Engineer: The target is a MerR HTH family regulatory protein from Actinomycetes: MKQRTRGRTVPTELAALAAGVSAATIRKWASRGRLTRYGSRNKAEYSLDELREILRENAARIAV

The starting antibody Fv, numbered sequentially along each chain, is: VH: QVQLQQSGPRLVRPSQTLSLTCAISGDSVSTIKRAWSWIRQSPSRGLEWLGRTVYVEEWLNDYAVSVKSRITVNPDTSRNQFTLQLNSVTPEDTALYYCARGLVKGGISVPGAFEYWGQGTLVTVSS VL: QSALTQPASVSGSPGQSITISCTGTSSNIGGNDYVNWYQQHPDKAPKVLLYEVSKRPSGVSSRFSGSKSGNTASLTISGLQAEDQADYHCSSFLSLGGTVFGGGTKLTVL

A model of the two together, with the target as the first chain:
């Protein structure tokens, strides 16, 4: 598990709110390796920096 | 007690930018984990969610696919408001426009649930 | 054309119970519990009645209840009253983001 020195992590529900997708989509991105899962076995957290990167990739593909 | 007060023009010409403002009282636009949305209503399409801004460590926006290329939702913390800008309007953008705050449960907005609404602004796009 | 299908109108008498349906697909209603209901009186903004299928915000009467089965969500109004005469909208959140609404149902209280 990576130390949090690079960015803020948030629980699944807040990650979903930030990204504008469902919690199920957040978990799907994590299971597919697009998003790194942090935290304990019972308390998943996700990096806001990674989420921003995913959103930028999606926006760039639409714009092209 | 949260109130949303809308302002903006009621007539916009085709190809221009539609700009609306939603002033907030009883809450702050910068309150974290609260979604601030724009929704419109027309006889032909009913209710349509257009987009939202939310503060989660930074301001983050999400927009409906149908308008994503033309829309911007901006917070204005100094005036405690948020705005809609919709570029390159056509007559199909004629609608009653609402601003709304997401319903909050456990400190976080519930997806797709809108608890507080502005009074509505009827915008006509016509020559 | 709306992503969610509601009947165009329903009617009932005071004291009766009525149910309004909202049918979607496995991509919305059938795929998650972010299903909401709104009441809209003439010339007023919508007011949320239910969120997450069946939950009532503070101040909403227990006469309003909700459920879903498969791809269909239902709003039930018991003890129908004259002030219940309004338009009713359902909505669902999509897994990839965004909210879609039903076409709305006009309830007439006779």
């Amino acid at each position: 598990m990576k130390q949090r020195t690079r960015g803020r992590t948030v629980p699944t529900e807040l990650a979903a709110l930030a990204a504008g997708v469902s919690a199920a989509t957040i978990r799907k991105w994590a299971s597919r390796g697009r998003l790194t899962r942090y935290g304990s076995r019972n308390k998943a957290e996700y990096s806001l920096d990674e989420l921003r990167e995913i959103l930028r990739e999606n926006a760039a593909r639409i714009a092209v | 007690q949260v109130q949303l007060q809308q302002s903006g023009p009621r007539l916009v010409r085709p190809s221009q930018t539609l700009s609306l403002t939603c002033a907030i009282s009883g809450d702050s636009v910068s309150t974290i984990k609260r979604a601030w949305s724009w929704i419109r209503q027309s006889p032909s399409r009913g209710l349509e969610w257009l987009g939202r801004t939310v503060y989660v460590e930074e301001w983050l926006n999400d927009y409906a696919v149908s308008v994503k290329s033309r829309i911007t939702v901006n917070p204005d913390t100094s005036r405690n408001q948020f705005t809609l800008q919709l570029n390159s309007v056509t007559p199909e953008d004629t609608a009653l426009y609402y601003c709304a705050r997401g319903l909050v449960k456990g400190g976080i907005s519930v997806p797709g649930a809108f608890e507080y609404w502005g009074q509505g602004t009827l915008v006509t796009v016509s020559s | 054309q709306s992503a969610l299908t509601q009947p165009a109108s329903v009617s009932g008498s005071p004291g009766q119970s009525i149910t309004i349906s909202c049918t979607g697909t496995s991509s919305n209603i059938g795929g998650n519990d972010y299903v909401n209901w709104y009441q809209q009186h003439p010339d007023k903004a919508p007011k949320v009645l239910l969120y997450e299928v069946s939950k009532r915000p503070s101040g909403v009467s227990s006469r309003f209840s909700g459920s879903k089965s498969g791809n269909t969500a239902s709003l039930t109004i018991s003890g129908l009253q004259a002030e219940d005469q309004a338009d009713y909208h359902c909505s669902s959140f999509l897994s990839l983001g965004g909210t879609v609404f039903g076409g709305g149902t006009k309830l007439t209280v006779l």

Analyst: Every structure and outcome here is a computed prediction, not a measurement.

Engineer: What does light-chain G98S do? Gly98 only grazes target Gly20.

Analyst: Predicted affinity falls, so the starting design remains the parent. The mutant has no reliable modelled pose, and so faint a contact does little to explain the loss.

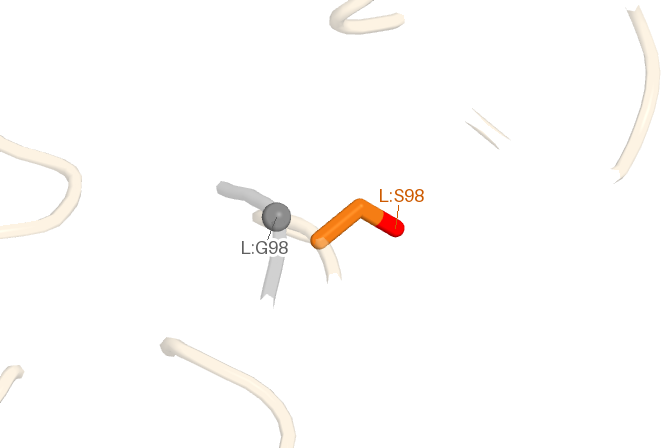
Light-chain G98S, with the old side chain gray and the new one orange; target residues, blue in close-ups, are too distant to be drawn here. Throughout, dashed lines are the polar contacts of just the one model drawn; the text goes by what most predictions agree on, which may be fewer bonds.

Engineer: Heavy-chain Val56 rests against target Leu14 and Ala18. What about V56F?

Analyst: That lowers predicted affinity, and valine stays. The complex is uncertain, but a phenyl ring may be too bulky for this spot.

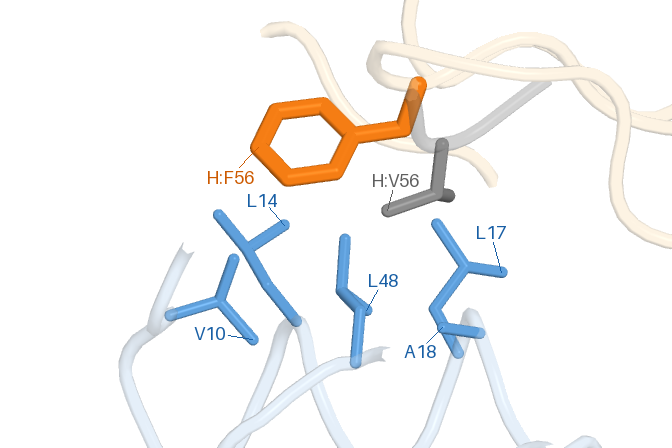
Heavy-chain V56F with target Val10, Leu14, Leu17, Ala18 and Leu48.

Engineer: And light-chain S95D? The serine's backbone hydrogen-bonds to target Thr25.

Analyst: Predicted affinity rises, and this mutant becomes the parent. Asp95 keeps that bond and adds hydrogen bonds to target Ser22 through both backbone and side chain. The extra polar anchoring probably accounts for the gain in this setting.

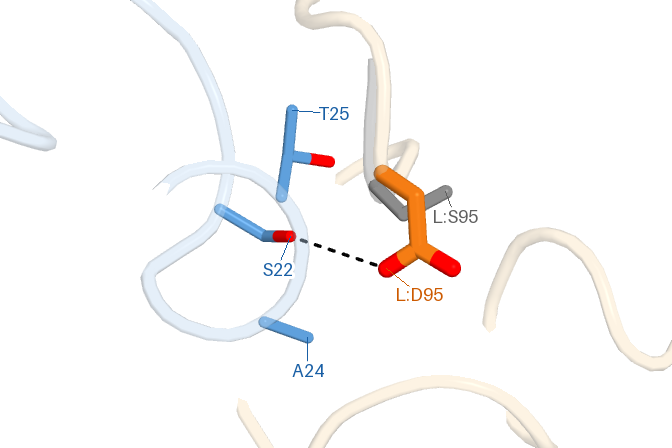
Light-chain S95D with target Ser22, Ala24 and Thr25.

Engineer: Light-chain Gly31 brushes target Ala24. How does G31Y fare?

Analyst: Predicted affinity holds steady, so the parent stands. Tyr31 lies against target Ala24 and hydrogen-bonds to Thr25, but light-chain Asp95 loses its backbone bonds to target Ser22. The gains and losses may cancel.

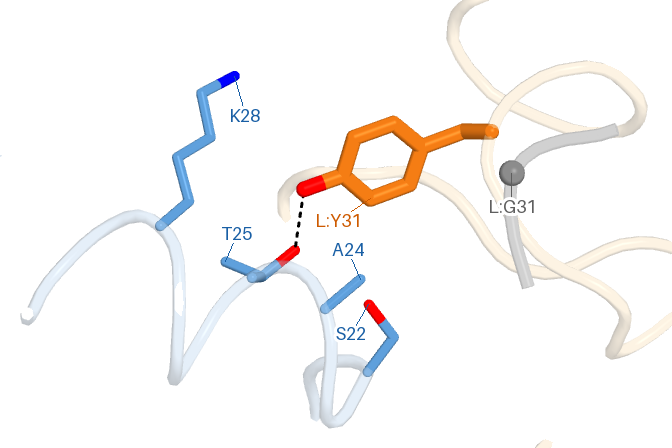
Light-chain G31Y with target Ser22, Ala24, Thr25 and Lys28.

Engineer: Heavy-chain Arg52 hydrogen-bonds to the backbone of target Leu17. What happens with R52Y?

Analyst: Predicted affinity falls, and arginine is kept. No dependable pose emerges. A rigid tyrosine probably cannot reach the backbone carbonyl as the long, flexible arginine does.

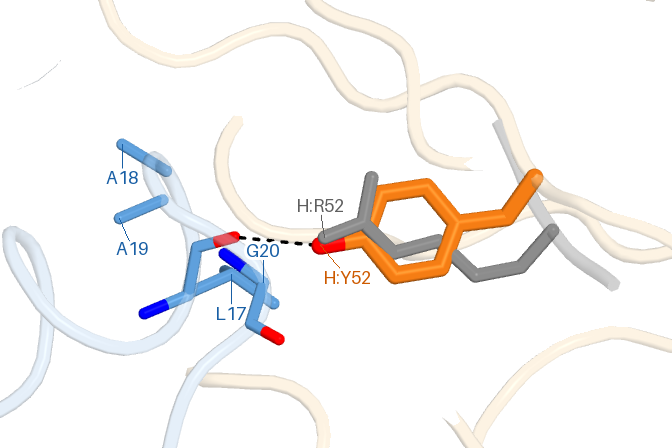
Heavy-chain R52Y with target Leu17, Ala18, Ala19 and Gly20.

Engineer: What about light-chain L96M? Leu96 lightly touches target Gly20, Val21 and Thr25.

Analyst: It leaves predicted affinity about level and is not adopted. Methionine skims the same residues plus target Trp29, apparently trading one loose hydrophobic fit for another.

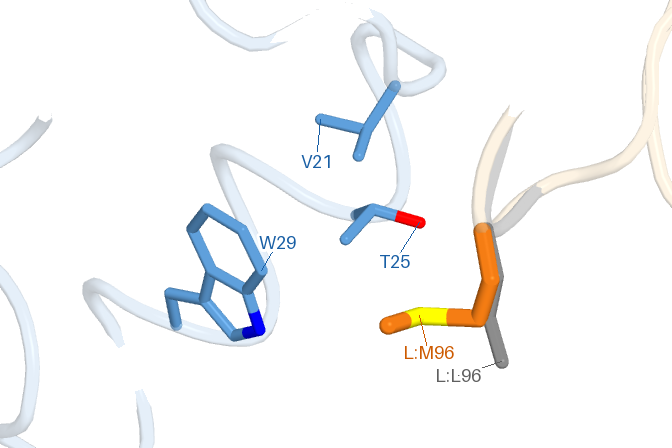
Light-chain L96M with target Val21, Thr25 and Trp29.

Engineer: Light-chain Phe93 lies against target Val21 and Ser22. What does F93W give?

Analyst: A fall in predicted affinity, so phenylalanine stays. The mutant cannot be placed with confidence, though the larger indole may fit poorly against this target loop.

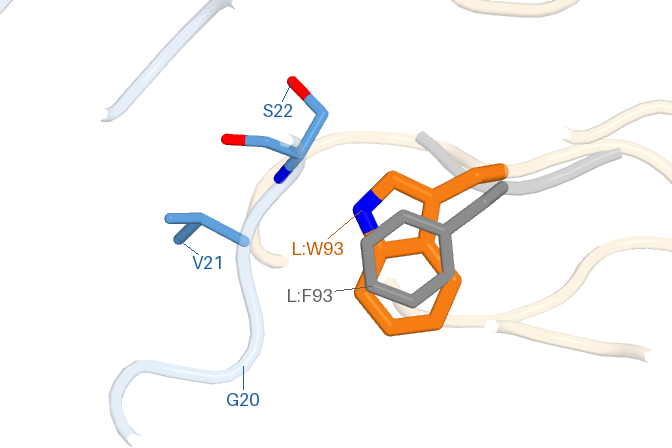
Light-chain F93W laid onto the parent's pose, with target Gly20, Val21 and Ser22.

Engineer: Heavy-chain Glu57 contacts target Arg8 and Leu48, and forms salt bridges with target Arg8 and Arg52. How does E57R compare?

Analyst: Predicted affinity is essentially unchanged, and Glu57 remains. Arg57 hydrogen-bonds through its backbone to target Arg8, bonds to the backbone of Thr9 and leans on Val10. These contacts may make up for the lost salt bridges, which suggests negative charge is optional here.

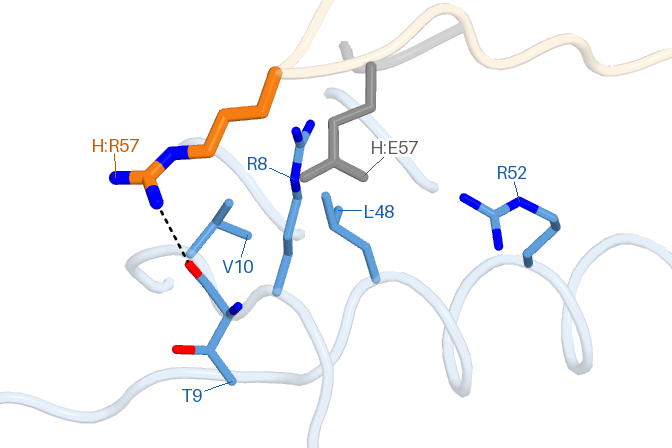
Heavy-chain E57R with target Arg8, Thr9, Val10, Leu48 and Arg52.

Engineer: And heavy-chain V56D? In this parent, Val56 sits against target Leu14, Ala18 and Leu48, and its backbone hydrogen-bonds to target Arg52.

Analyst: Predicted affinity falls sharply, and the change is dropped. There is no trustworthy pose, but burying a carboxylate among nonpolar side chains would strip it of water with little in return.

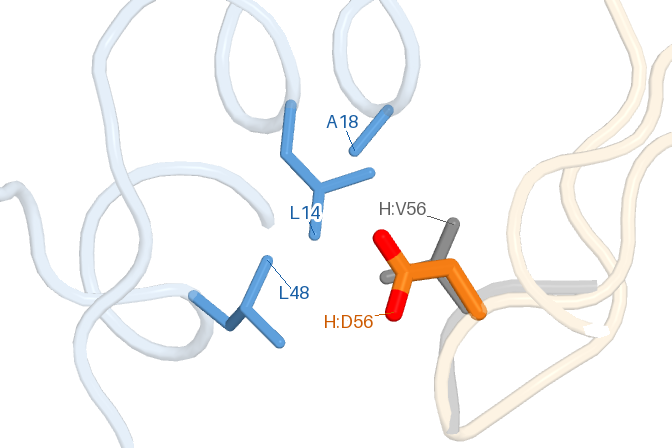
Heavy-chain V56D laid onto the parent's pose, with target Leu14, Ala18 and Leu48.

Engineer: Heavy-chain R52F replaces the arginine that bonds to target Leu17's backbone. What follows?

Analyst: A large fall in predicted affinity, so the parent keeps arginine. The binding geometry is unresolved. Phenylalanine's side chain has no hydrogen-bond donor, and together with the tyrosine result this suggests that both reach and polarity matter.

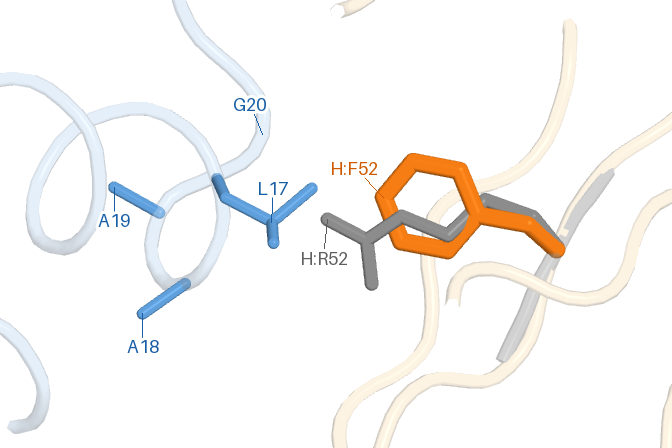
Heavy-chain R52F laid onto the parent's pose, with target Leu17, Ala18, Ala19 and Gly20.

Engineer: Heavy-chain Leu60 touches target Ala18. What does L60F do?

Analyst: Predicted affinity rises sharply, making this the new parent. Phe60 spans target Ala18, Leu48 and Arg52. The ring probably fills space between the helices that leucine leaves open, and an aromatic face suits an arginine neighbour. Nearby, heavy-chain Val56 shifts from target Leu48 to Leu17, heavy-chain Glu58 meets target Leu48, and heavy-chain Glu57 gains a backbone hydrogen bond to target Arg8.

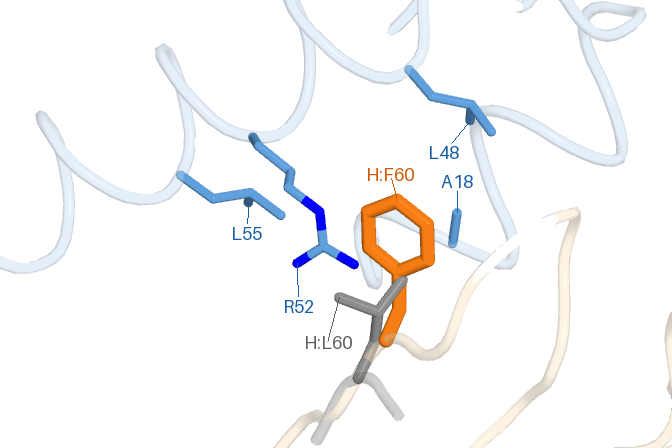
Heavy-chain L60F with target Ala18, Leu48, Arg52 and Leu55.

Engineer: Light-chain Leu96 now contacts target Val21 and Asn58 and shares a backbone hydrogen bond with Gly20. What about L96I?

Analyst: Predicted affinity hardly moves, and leucine stays. Ile96 only grazes target Asn58 and Ile62. The contacts don't explain why losing leucine's interactions costs so little.

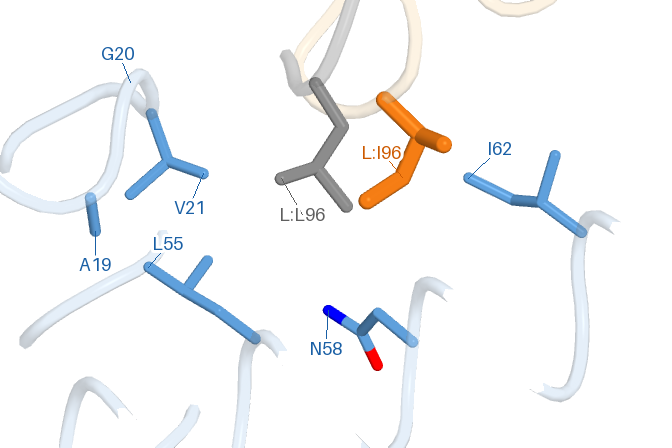
Light-chain L96I with target Ala19, Gly20, Val21, Leu55, Asn58 and Ile62.

Engineer: Light-chain Asp95 now rests on target Val21 and Thr25, hydrogen-bonding to Thr25 and the backbone of Ser22. What if it reverts, with D95S?

Analyst: Predicted affinity stays about the same, and the parent keeps aspartate. Ser95 bonds to target Ser22 and Thr25 through its backbone, while light-chain Leu96 loses its bond to target Gly20 and its packing with Val21. Aspartate's earlier advantage seems to depend on context, fading once heavy-chain Phe60 is present.

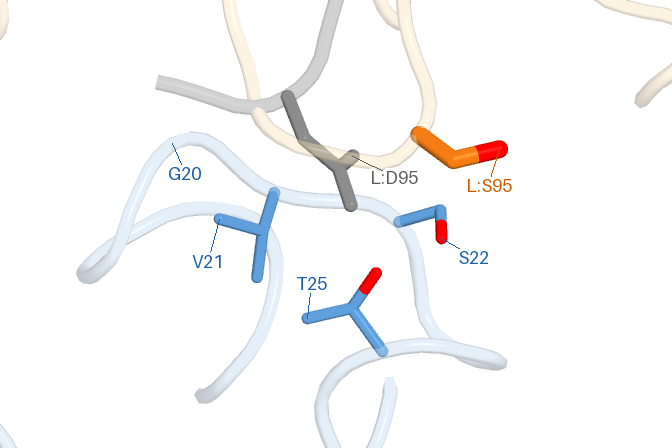
Light-chain D95S with target Gly20, Val21, Ser22 and Thr25.

Engineer: And light-chain D95E, starting from those same aspartate contacts?

Analyst: There is no real shift in predicted affinity, so Asp95 remains. Glutamate lies against target Val21 and Ser22 and hydrogen-bonds to Ser22 and Thr25. Several polar residues can apparently serve here.

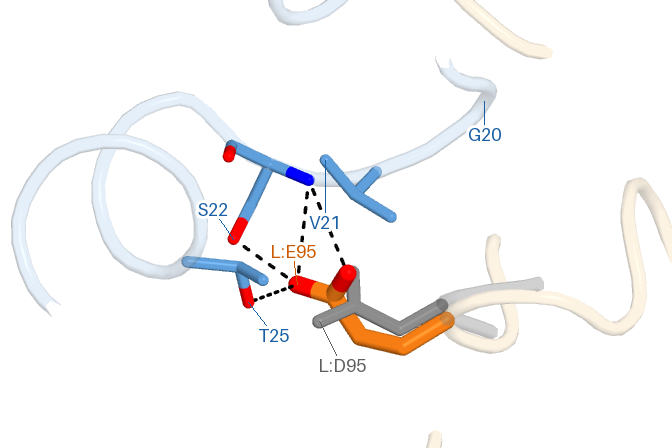
Light-chain D95E with target Gly20, Val21, Ser22 and Thr25.

Engineer: Heavy-chain Val54 presses against target Leu17. How does V54Y fare?

Analyst: Predicted affinity falls steeply, and valine is retained. No convincing pose is found. Tyrosine is probably too large for the space beside the target helix.

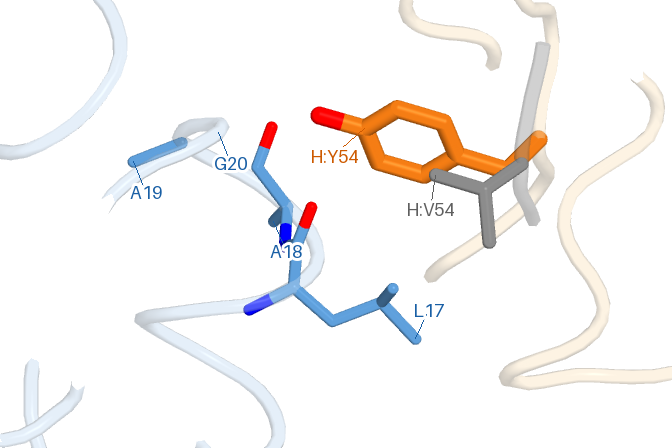
Heavy-chain V54Y laid onto the parent's pose, with target Leu17, Ala18, Ala19 and Gly20.

Engineer: Heavy-chain Lys33 lies against target Leu14. What happens with K33G?

Analyst: Predicted affinity rises, and the change joins the parent. Gly33 only skims target Leu14 and Leu17, but heavy-chain Ile32 now settles on Leu14, and heavy-chain Val56 trades target Leu17 for Val10. Removing a long, charged side chain may let its nonpolar neighbours fit this hydrophobic surface better.

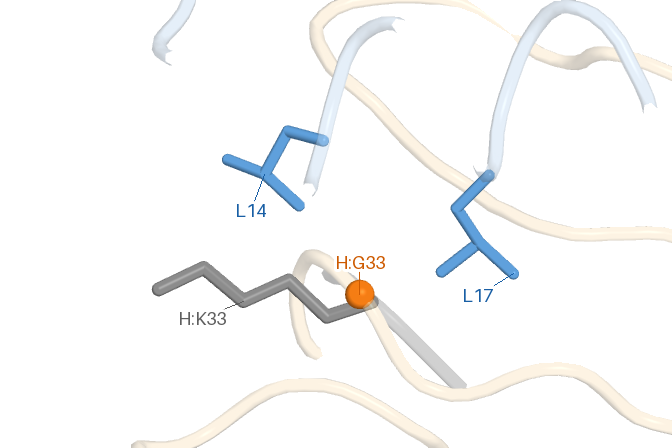
Heavy-chain K33G with target Leu14 and Leu17.

Engineer: The backbone of heavy-chain Trp59 hydrogen-bonds to target Arg52. What does W59Y give?

Analyst: Much the same predicted affinity, so tryptophan stays. Tyr59 makes the same backbone bond, which presumably depends little on which ring is attached.

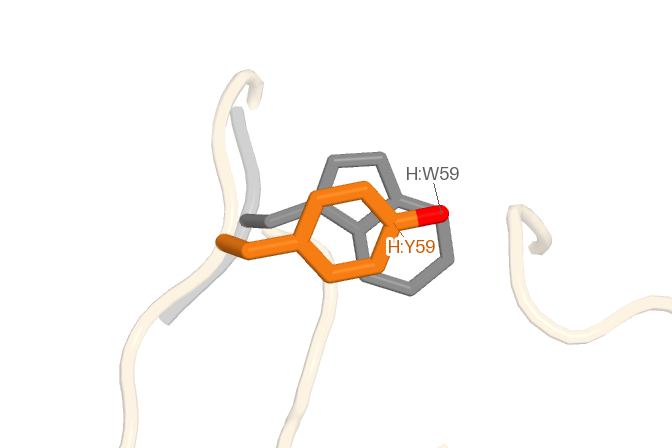
Heavy-chain W59Y, with no target residue near enough to be drawn.

Engineer: Heavy-chain Val56 now contacts target Val10, Leu14 and Ala18. What about V56I?

Analyst: Predicted affinity is level with the parent's, and valine is kept. Ile56 touches target Leu14, Leu17 and Ala18. The site seems to accept a slightly larger aliphatic group, unlike the ring or the charge tried earlier.

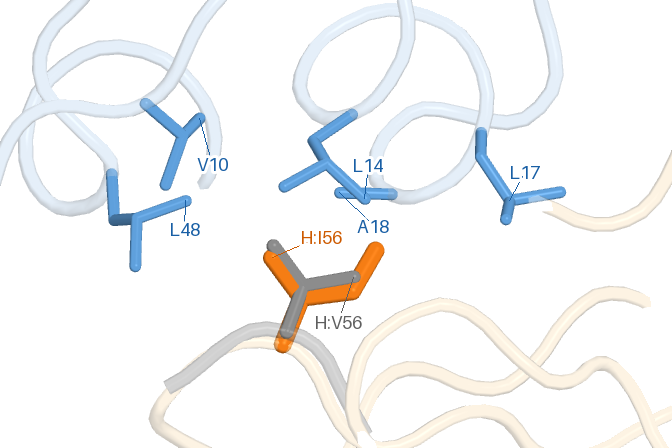
Heavy-chain V56I with target Val10, Leu14, Leu17, Ala18 and Leu48.

Engineer: Which design is best overall?

Analyst: The one with heavy-chain K33G/L60F and light-chain S95D. Its predicted affinity is far above the start's, and its interface is modelled with confidence.

Its sequence is: VH: QVQLQQSGPRLVRPSQTLSLTCAISGDSVSTIGRAWSWIRQSPSRGLEWLGRTVYVEEWFNDYAVSVKSRITVNPDTSRNQFTLQLNSVTPEDTALYYCARGLVKGGISVPGAFEYWGQGTLVTVSS VL: QSALTQPASVSGSPGQSITISCTGTSSNIGGNDYVNWYQQHPDKAPKVLLYEVSKRPSGVSSRFSGSKSGNTASLTISGLQAEDQADYHCSSFLDLGGTVFGGGTKLTVL

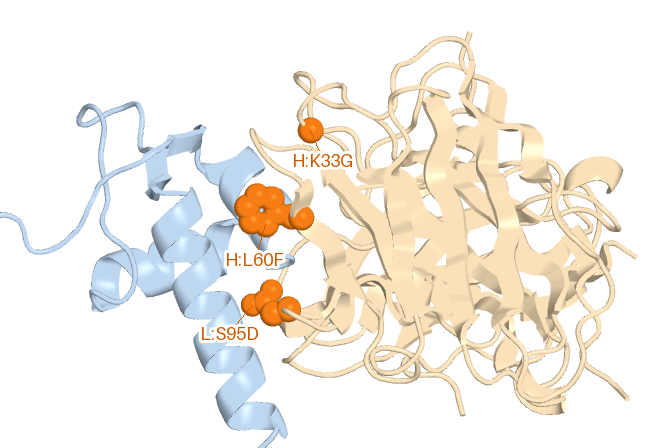
The final complex, with the target pale blue, the binder pale orange and the side chains that differ from the start as orange spheres.

Engineer: What does this target want from a binder?

Analyst: The predictions favor closely fitted nonpolar cover over target Leu14, Leu17, Ala18 and Leu48. On the heavy chain, that means phenylalanine at 60, valine at 54, valine or isoleucine at 56, and glycine rather than lysine at 33, with Ile32 and Ile108 also meeting target Leu14. They favor heavy-chain Arg52 for its hydrogen bond to the backbone of target Leu17. Heavy-chain Glu57 and Glu58 pair with target Arg8 and Arg52, although position 57 also accepts arginine.

On the light chain, they favor Phe93 against the target loop from Gly20 to Ser22, and a polar residue at 95 that bonds to target Ser22 and Thr25. Aspartate, glutamate and serine do about equally well there once heavy-chain Phe60 is in place. Light-chain position 96 tolerates leucine, isoleucine or methionine.

The predictions argue against the aromatic rings tried at heavy-chain 52, 54 and 56, aspartate at heavy-chain 56, tryptophan at light-chain 93 and serine in place of light-chain Gly98.